# Side-chain swaps in a minibinder against a DUF2600 protein

The binder covers a mostly helical surface on a DUF2600 domain-containing protein from Syntrophomonadaceae. Helices from near both ends of the target chain form a hydrophobic patch, with basic side chains and an N-terminal loop nearby.

Target sequence: MAQTLVSQDSITPWFKNARHRTKQSKLLFHYVFSTIPYVEKLLAYWEWEASLCPNPELRKQALSSLQNKKFHCQGGAFFSTPRTGHEKILVELIVAYQTLCDYLDNLCDRANCTDERAFFQLHTSLLDALSPETVKHDYYRDYPYQDDGGYMDKLVDECQKCLAQLPSYSSVSDNAIHLAQLYISLQAYKHIDLERREGVLIEWANSCLKPYHEMLWQEFAAASGSTLGIFALFAMASKNETGPAVGRDLVKIYFPWICGLHILLDYLIDQEEDRQGGDLNFTFYYKDQFEMKERLQLFIKNSLTEADNMPDTTFTRTVVEGLLAMYLSDRKVKEQAMDQIAMDLVKTAGGGTAATLHLCQIVRKYYRQF

Starting three-helix minibinder: MTEREKIALMFYLTMQGVDLDLDKFKTPEEVIQYVKERNPELGAELKEAYDYVMDYFDAFDND

Folding the sequences together gives this model.
Amino acid sequence: MAQTLVSQDSITPWFKNARHRTKQSKLLFHYVFSTIPYVEKLLAYWEWEASLCPNPELRKQALSSLQNKKFHCQGGAFFSTPRTGHEKILVELIVAYQTLCDYLDNLCDRANCTDERAFFQLHTSLLDALSPETVKHDYYRDYPYQDDGGYMDKLVDECQKCLAQLPSYSSVSDNAIHLAQLYISLQAYKHIDLERREGVLIEWANSCLKPYHEMLWQEFAAASGSTLGIFALFAMASKNETGPAVGRDLVKIYFPWICGLHILLDYLIDQEEDRQGGDLNFTFYYKDQFEMKERLQLFIKNSLTEADNMPDTTFTRTVVEGLLAMYLSDRKVKEQAMDQIAMDLVKTAGGGTAATLHLCQIVRKYYRQF
Amino acid sequence: MTEREKIALMFYLTMQGVDLDLDKFKTPEEVIQYVKERNPELGAELKEAYDYVMDYFDAFDND
Repeated sequence: MAQTLVSQDSITPWFKNARHRTKQSKLLFHYVFSTIPYVEKLLAYWEWEASLCPNPELRKQALSSLQNKKFHCQGGAFFSTPRTGHEKILVELIVAYQTLCDYLDNLCDRANCTDERAFFQLHTSLLDALSPETVKHDYYRDYPYQDDGGYMDKLVDECQKCLAQLPSYSSVSDNAIHLAQLYISLQAYKHIDLERREGVLIEWANSCLKPYHEMLWQEFAAASGSTLGIFALFAMASKNETGPAVGRDLVKIYFPWICGLHILLDYLIDQEEDRQGGDLNFTFYYKDQFEMKERLQLFIKNSLTEADNMPDTTFTRTVVEGLLAMYLSDRKVKEQAMDQIAMDLVKTAGGGTAATLHLCQIVRKYYRQF
Repeated sequence: MTEREKIALMFYLTMQGVDLDLDKFKTPEEVIQYVKERNPELGAELKEAYDYVMDYFDAFDND
């Protein structure tokens, strides 16, 4: 490493570890130019399958989730970028699993149903999706609409097929199920009748909080809504490595800090939209915007610290930096006068996040030109 | 320089926080050499990142 300038014409980079940035740039390039196009192809396929749904309400919800929530599949597919030889299978799995999650969210939110038993029954599809040897259930049993033409079954089948091809999934499957159970509880409880919702959410989160004494209940609830821990387990499952406690250690890295950061950023940029719609937003439970910023800064710092516990720190740091770059570059930040909060969060995260944000702007310009 | 060549240089330079006006150079090799002369390790890594991206585009065009 050149430790001294050769002359006044030397180039001084922001970062000393040139090799780390080379690895990071390769991951991000592959993601933008190879992974994202494949995600779009798979989303077009699932959109076609959704269009075949016989029941008009179920068809509407399936199409709406694909058209309005594709960002989740795009973001999640970053977990396929480590070159394990299973990259295409991982993209297929992540897209199918996230599409199922987004569809279930719409079914719970929009069908004039607040019955938590129906919501839990719908979400057994996620448990089946994570269990390649399990037969499917009657997911719509307690739901007011039936007959999706096999759409949900096809999503479950795709997840099971992909997982059966991952060499080490059996070593992490219990951890994936655990994270899915947290997600399912959150999804079911947050969609019940308004009068009960907050009390049920608080009681549930508090029952789980004991190991997470640094977390507020709404922060644990938010973290439970992230699929990133499950996608990290899928990526690990694609490797031939079989260390003891691998799944448990990976969950500790991603949950609750990285997962919570993910979802809290999503709620941050949606504050005005959610306020106008009267929608649940976990960031509204902070005393004021100052407390919210301090808590988000804590999540950033802890997420980066946990990323340093990975054997390959470059990938997980890129996840954290990428979350910040993608959410804080959203036009909603400026529209809500959140520029200063965003700048403070980027400063907390450091120069790698600033560089990633700048790269996002360049990539958007490139796509607009072609 | 083509847009692909600019992208191949910019992914690494941006992530490293190096601010170069690529429009002042005629070829990617001129950019890489310019960087190598001023920071040999950075120049070597830029070359590697550039080659990776151009190999990807070449493989993409042949499929």

All structures here are computer models, and every binding outcome is predicted from them, not measured. Each step alters the working design, the best variant so far, and is compared with it.

## 1. Position 11

What follows from swapping F to L at position 11? In binder helix 1, F11 rests against target residues L28, F29, F33, L359 and V363.

Result: The variant scores far below the working design and is dropped. It has no reliable modeled placement, so its contacts are unknown. Leucine is hydrophobic too, but probably cannot fill the space of the broad ring.

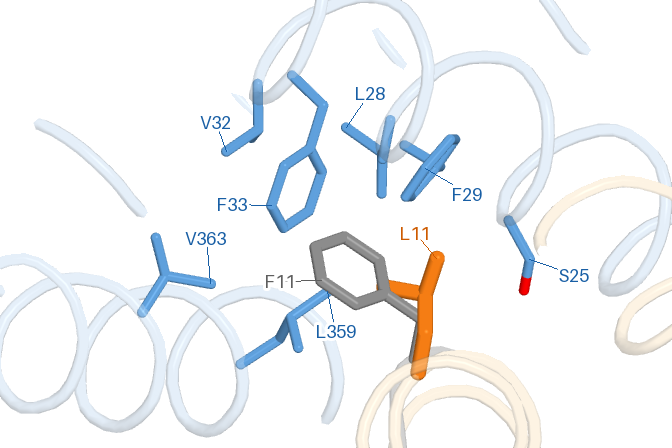
F to L at position 11, with the old side chain gray, the new one orange and target residues, including L28, F29 and L359, blue. Only one of the repeated predictions is pictured each time, with dashes for its possible hydrogen bonds; the description keeps to bonds found in a majority of the models.

## 2. Position 11

How does F to S at position 11 fare? A small polar group replaces the ring in the same hydrophobic patch.

Result: The predicted effect is negative, and F11 stays. Again the binder cannot be placed with confidence. Lost nonpolar packing is the likely cause, though it does not explain why serine costs less than leucine.

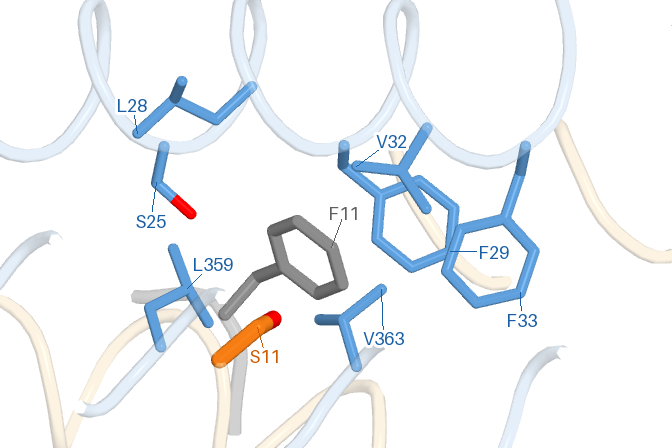
F to S at position 11, among target residues including F29, F33 and V363.

## 3. Position 53

What happens with V to N at position 53? The valine, in binder helix 3, lies against target F29.

Result: The predicted effect is large and positive, so N53 joins the working design. Asparagine still touches target F29. Binder Y56 moves from target F33 to pack and hydrogen-bond with H30, and binder F60 meets target P37. The gain may come from how helix 3 settles, since position 53 finds no new partner.

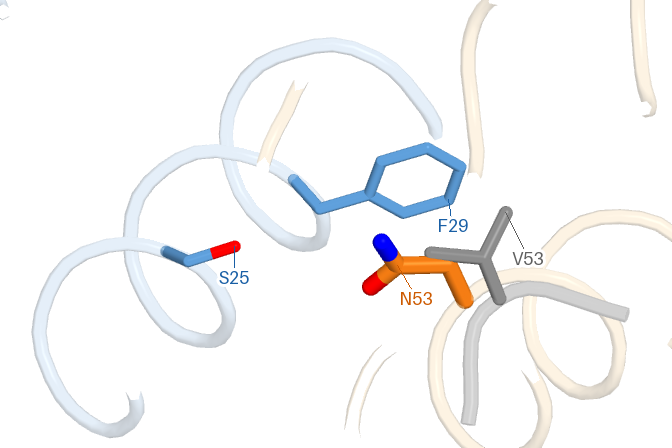
V to N at position 53, beside target S25 and F29.

## 4. Position 12

What does Y to P at position 12 do? In the working design, this helix 1 tyrosine touches target T22.

Result: Proline scores above tyrosine and is carried forward. It sits against target S25, while binder Q16 loses contacts with target A18 and R21, and binder E3 leaves target F370. Proline usually strains a helix, but its compact ring may fit this spot better. The contacts alone do not explain the gain.

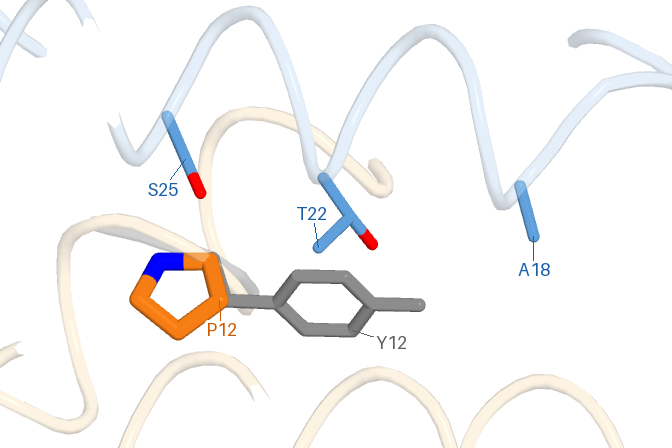
Y to P at position 12, with target A18, T22 and S25.

## 5. Position 11

How does F to I at position 11 compare? The ring now contacts target L28, F29, V32, F33, L359 and V363.

Result: The predicted effect is strongly negative, and F11 remains. Isoleucine touches target S25, F29 and L359 but misses L28, V32, F33 and V363. Together with leucine and serine, this suggests that the pocket needs the reach and flat shape of phenylalanine.

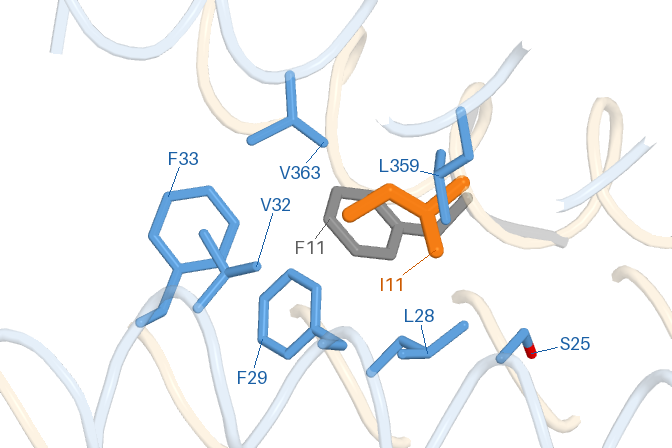
F to I at position 11, with target residues including L28, V32, F33 and V363.

## 6. Position 52

What comes of Y to R at position 52? This helix 3 tyrosine leans on target K26 and hydrogen-bonds to target R83.

Result: The swap scores below the working design and is set aside. Arginine keeps the K26 contact but not the R83 bond, and binder E45 loses its contacts with target A18 and R19, including a salt bridge. Positive charge plausibly sits poorly among these basic residues.

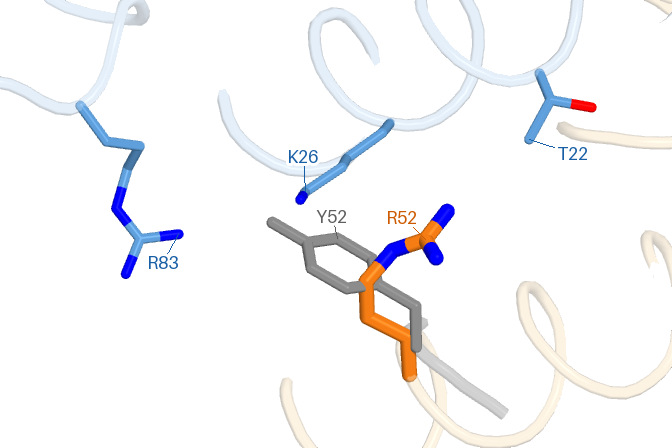
Y to R at position 52, near target T22, K26 and R83.

## 7. Position 38

What is the effect of R to L at position 38? The arginine, in binder helix 2, touches I11 in the target's loop.

Result: The two score about level, so R38 stays. Leucine has no lasting target contact, the binder shifts, and its T14 leaves target I362. The arginine's packing appears dispensable.

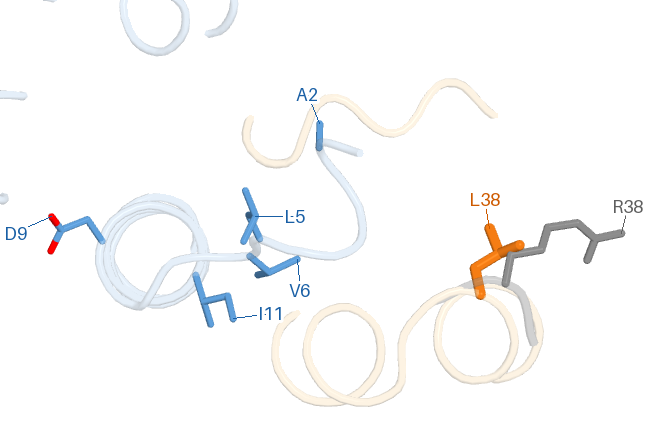
R to L at position 38, with target residues including V6, D9 and I11.

## 8. Position 52

Where does Y to W at position 52 lead? A larger aromatic group replaces the tyrosine that meets target K26 and R83.

Result: The predicted effect is negative, leaving Y52 in place. Like arginine, tryptophan touches K26 without bonding to R83. Tyrosine's size and hydroxyl may both suit this site, and charge alone cannot explain both losses.

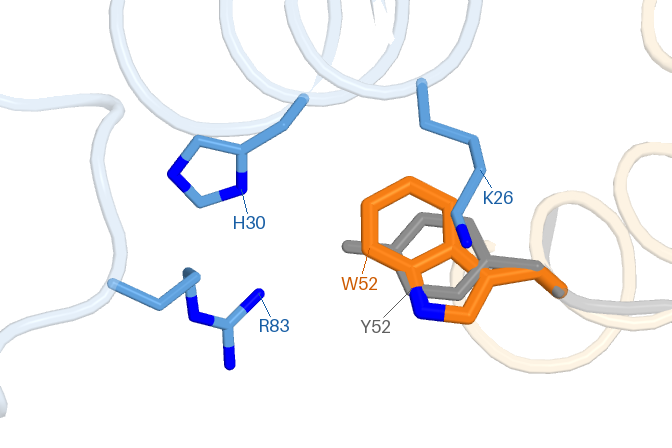
Y to W at position 52, alongside target K26, H30 and R83.

## 9. Position 16

What about Q to K at position 16? At the end of binder helix 1, the glutamine only grazes target W14, F15, R21 and T22.

Result: Lysine scores below glutamine and is not kept. Yet it touches target A18 and hydrogen-bonds to that residue's backbone and to T22, while binder L42 reaches target I11. These added contacts do not account for the drop; repulsion from target R21 is one possibility.

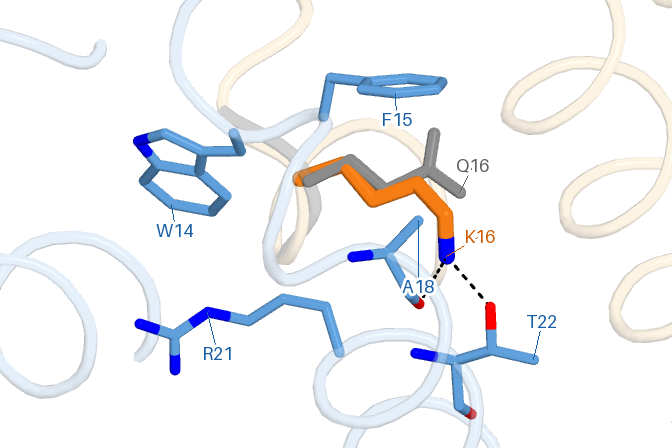
Q to K at position 16, with target residues including A18, R21 and T22.

## 10. Positions 19, 39 and 60

What happens when D to K at position 19, N to L at position 39 and F to V at position 60 come together? In the binder's loops, D19 has no stable target contact and N39 brushes target I11. In helix 3, F60 lightly touches target F33.

Result: The predicted effect is positive, and all three enter the working design. None of the new side chains holds a steady target contact in this model. Elsewhere, binder M10 meets target L359, the binder's M15 backbone hydrogen-bonds to target R21, and binder Q16 bonds to the target's A18 backbone. Binder T14 leaves target I362, while binder Y52 and Y56 lose their bonds to target R83 and H30. The benefit may be indirect, and no single swap can be credited.

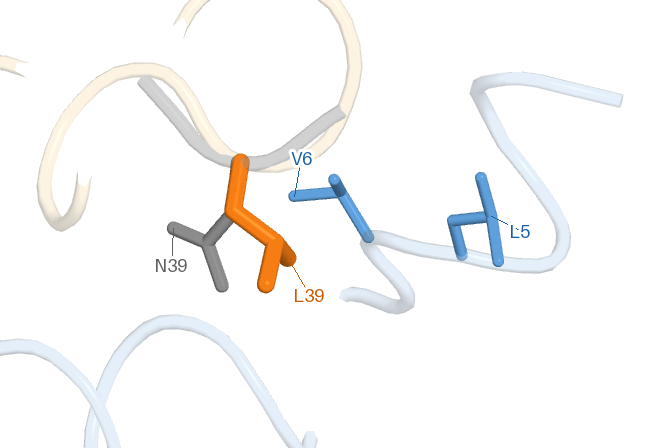
N to L at position 39, with the old binder overlaid on the new pose near target L5 and V6.

## 11. Position 40

How does P to V at position 40 turn out? The proline begins binder helix 3 and makes no regular contact with the target.

Result: The predicted effect is neutral, and P40 is retained. Valine also stays out of the interface. Binder Y52 regains its bond to target R83, which suggests that this bond alone is not decisive.

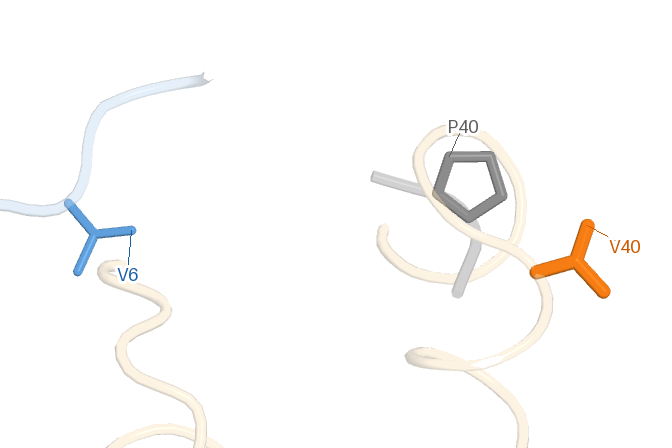
P to V at position 40, shown with target V6.

## 12. Position 56

What does Y to V at position 56 bring? This helix 3 tyrosine now lies against target F29, F33 and S34 and hydrogen-bonds to the F33 backbone.

Result: The variant scores above the working design and replaces it. Valine touches target F29 and H30, and the binder repositions. Its A8, T14 and V18 gain contacts with target F29, I362 and I11, respectively, while its M10 and M15 give up some of theirs. A smaller side chain may let the helices seat more comfortably.

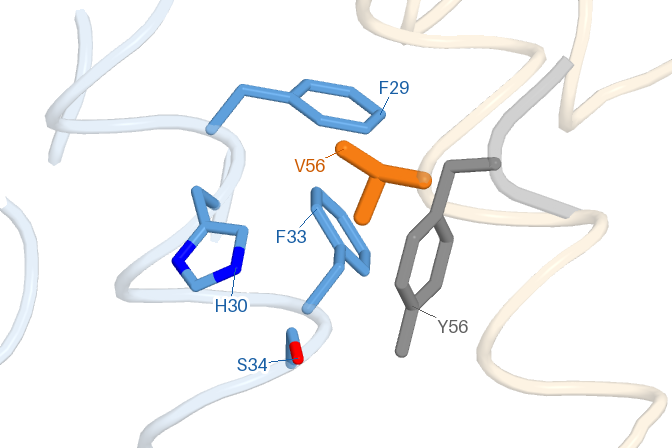
Y to V at position 56, with target F29, H30, F33 and S34.

## 13. Position 14

What follows from T to I at position 14? The threonine, in binder helix 1, sits against target H358, L359 and I362.

Result: The prediction is essentially unchanged, so T14 stays. Isoleucine touches the same residues, and its extra hydrophobic bulk apparently adds little.

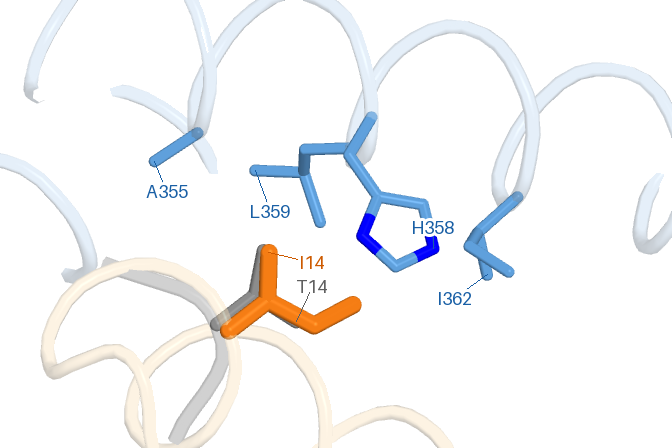
T to I at position 14, beside target A355, H358, L359 and I362.

## 14. Position 48

How does E to I at position 48 fare? This helix 3 glutamate forms salt bridges with target R19 and K26.

Result: It scores about even with the working design, which keeps E48. Isoleucine only skims target T22 and K26, while binder Q16 and L42 gain contacts with target W14. These may offset the lost bridges, or the bridges may be worth little in competition with water.

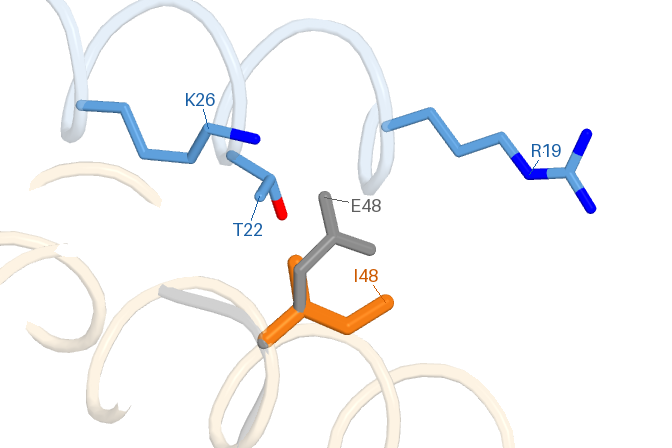
E to I at position 48, near target R19, T22 and K26.

## Which design ranks highest?

The design from step 12 ranks highest, scoring far above the start with a confidently predicted interface. It carries P12, K19, L39, N53, V56 and V60.

Final sequence: MTEREKIALMFPLTMQGVKLDLDKFKTPEEVIQYVKERLPELGAELKEAYDYNMDVFDAVDND

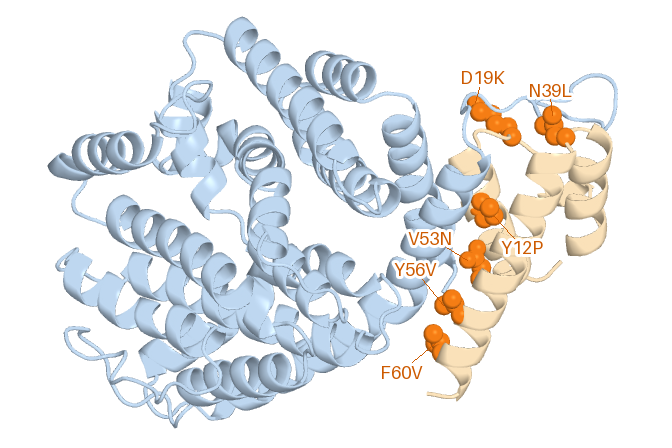
The whole final complex, with the target pale blue, the binder pale orange and side chains that differ from the start as orange spheres.

## What does this target want from a binder?

The predictions favor phenylalanine at binder position 11, spanning target L28, F29, V32, F33, L359 and V363. Binder I7, T14 and M15 extend this packing, with threonine and isoleucine comparable at 14. Proline is favored over tyrosine at 12. Where helix 3 crosses target F29, the preferred residues are modest in size: asparagine at 53 and valine at 56.

Along the target's basic edge, the models favor binder Y52 and Q16. Binder E45 and E48 supply complementary charge, although E48 appears replaceable. Binder K19, L39 and V60 are supported only as a group; in the final model, the first two meet the target's N-terminal loop and V60 touches target S34.

The predictions argue against leucine, isoleucine or serine at 11, arginine or tryptophan at 52, and lysine at 16.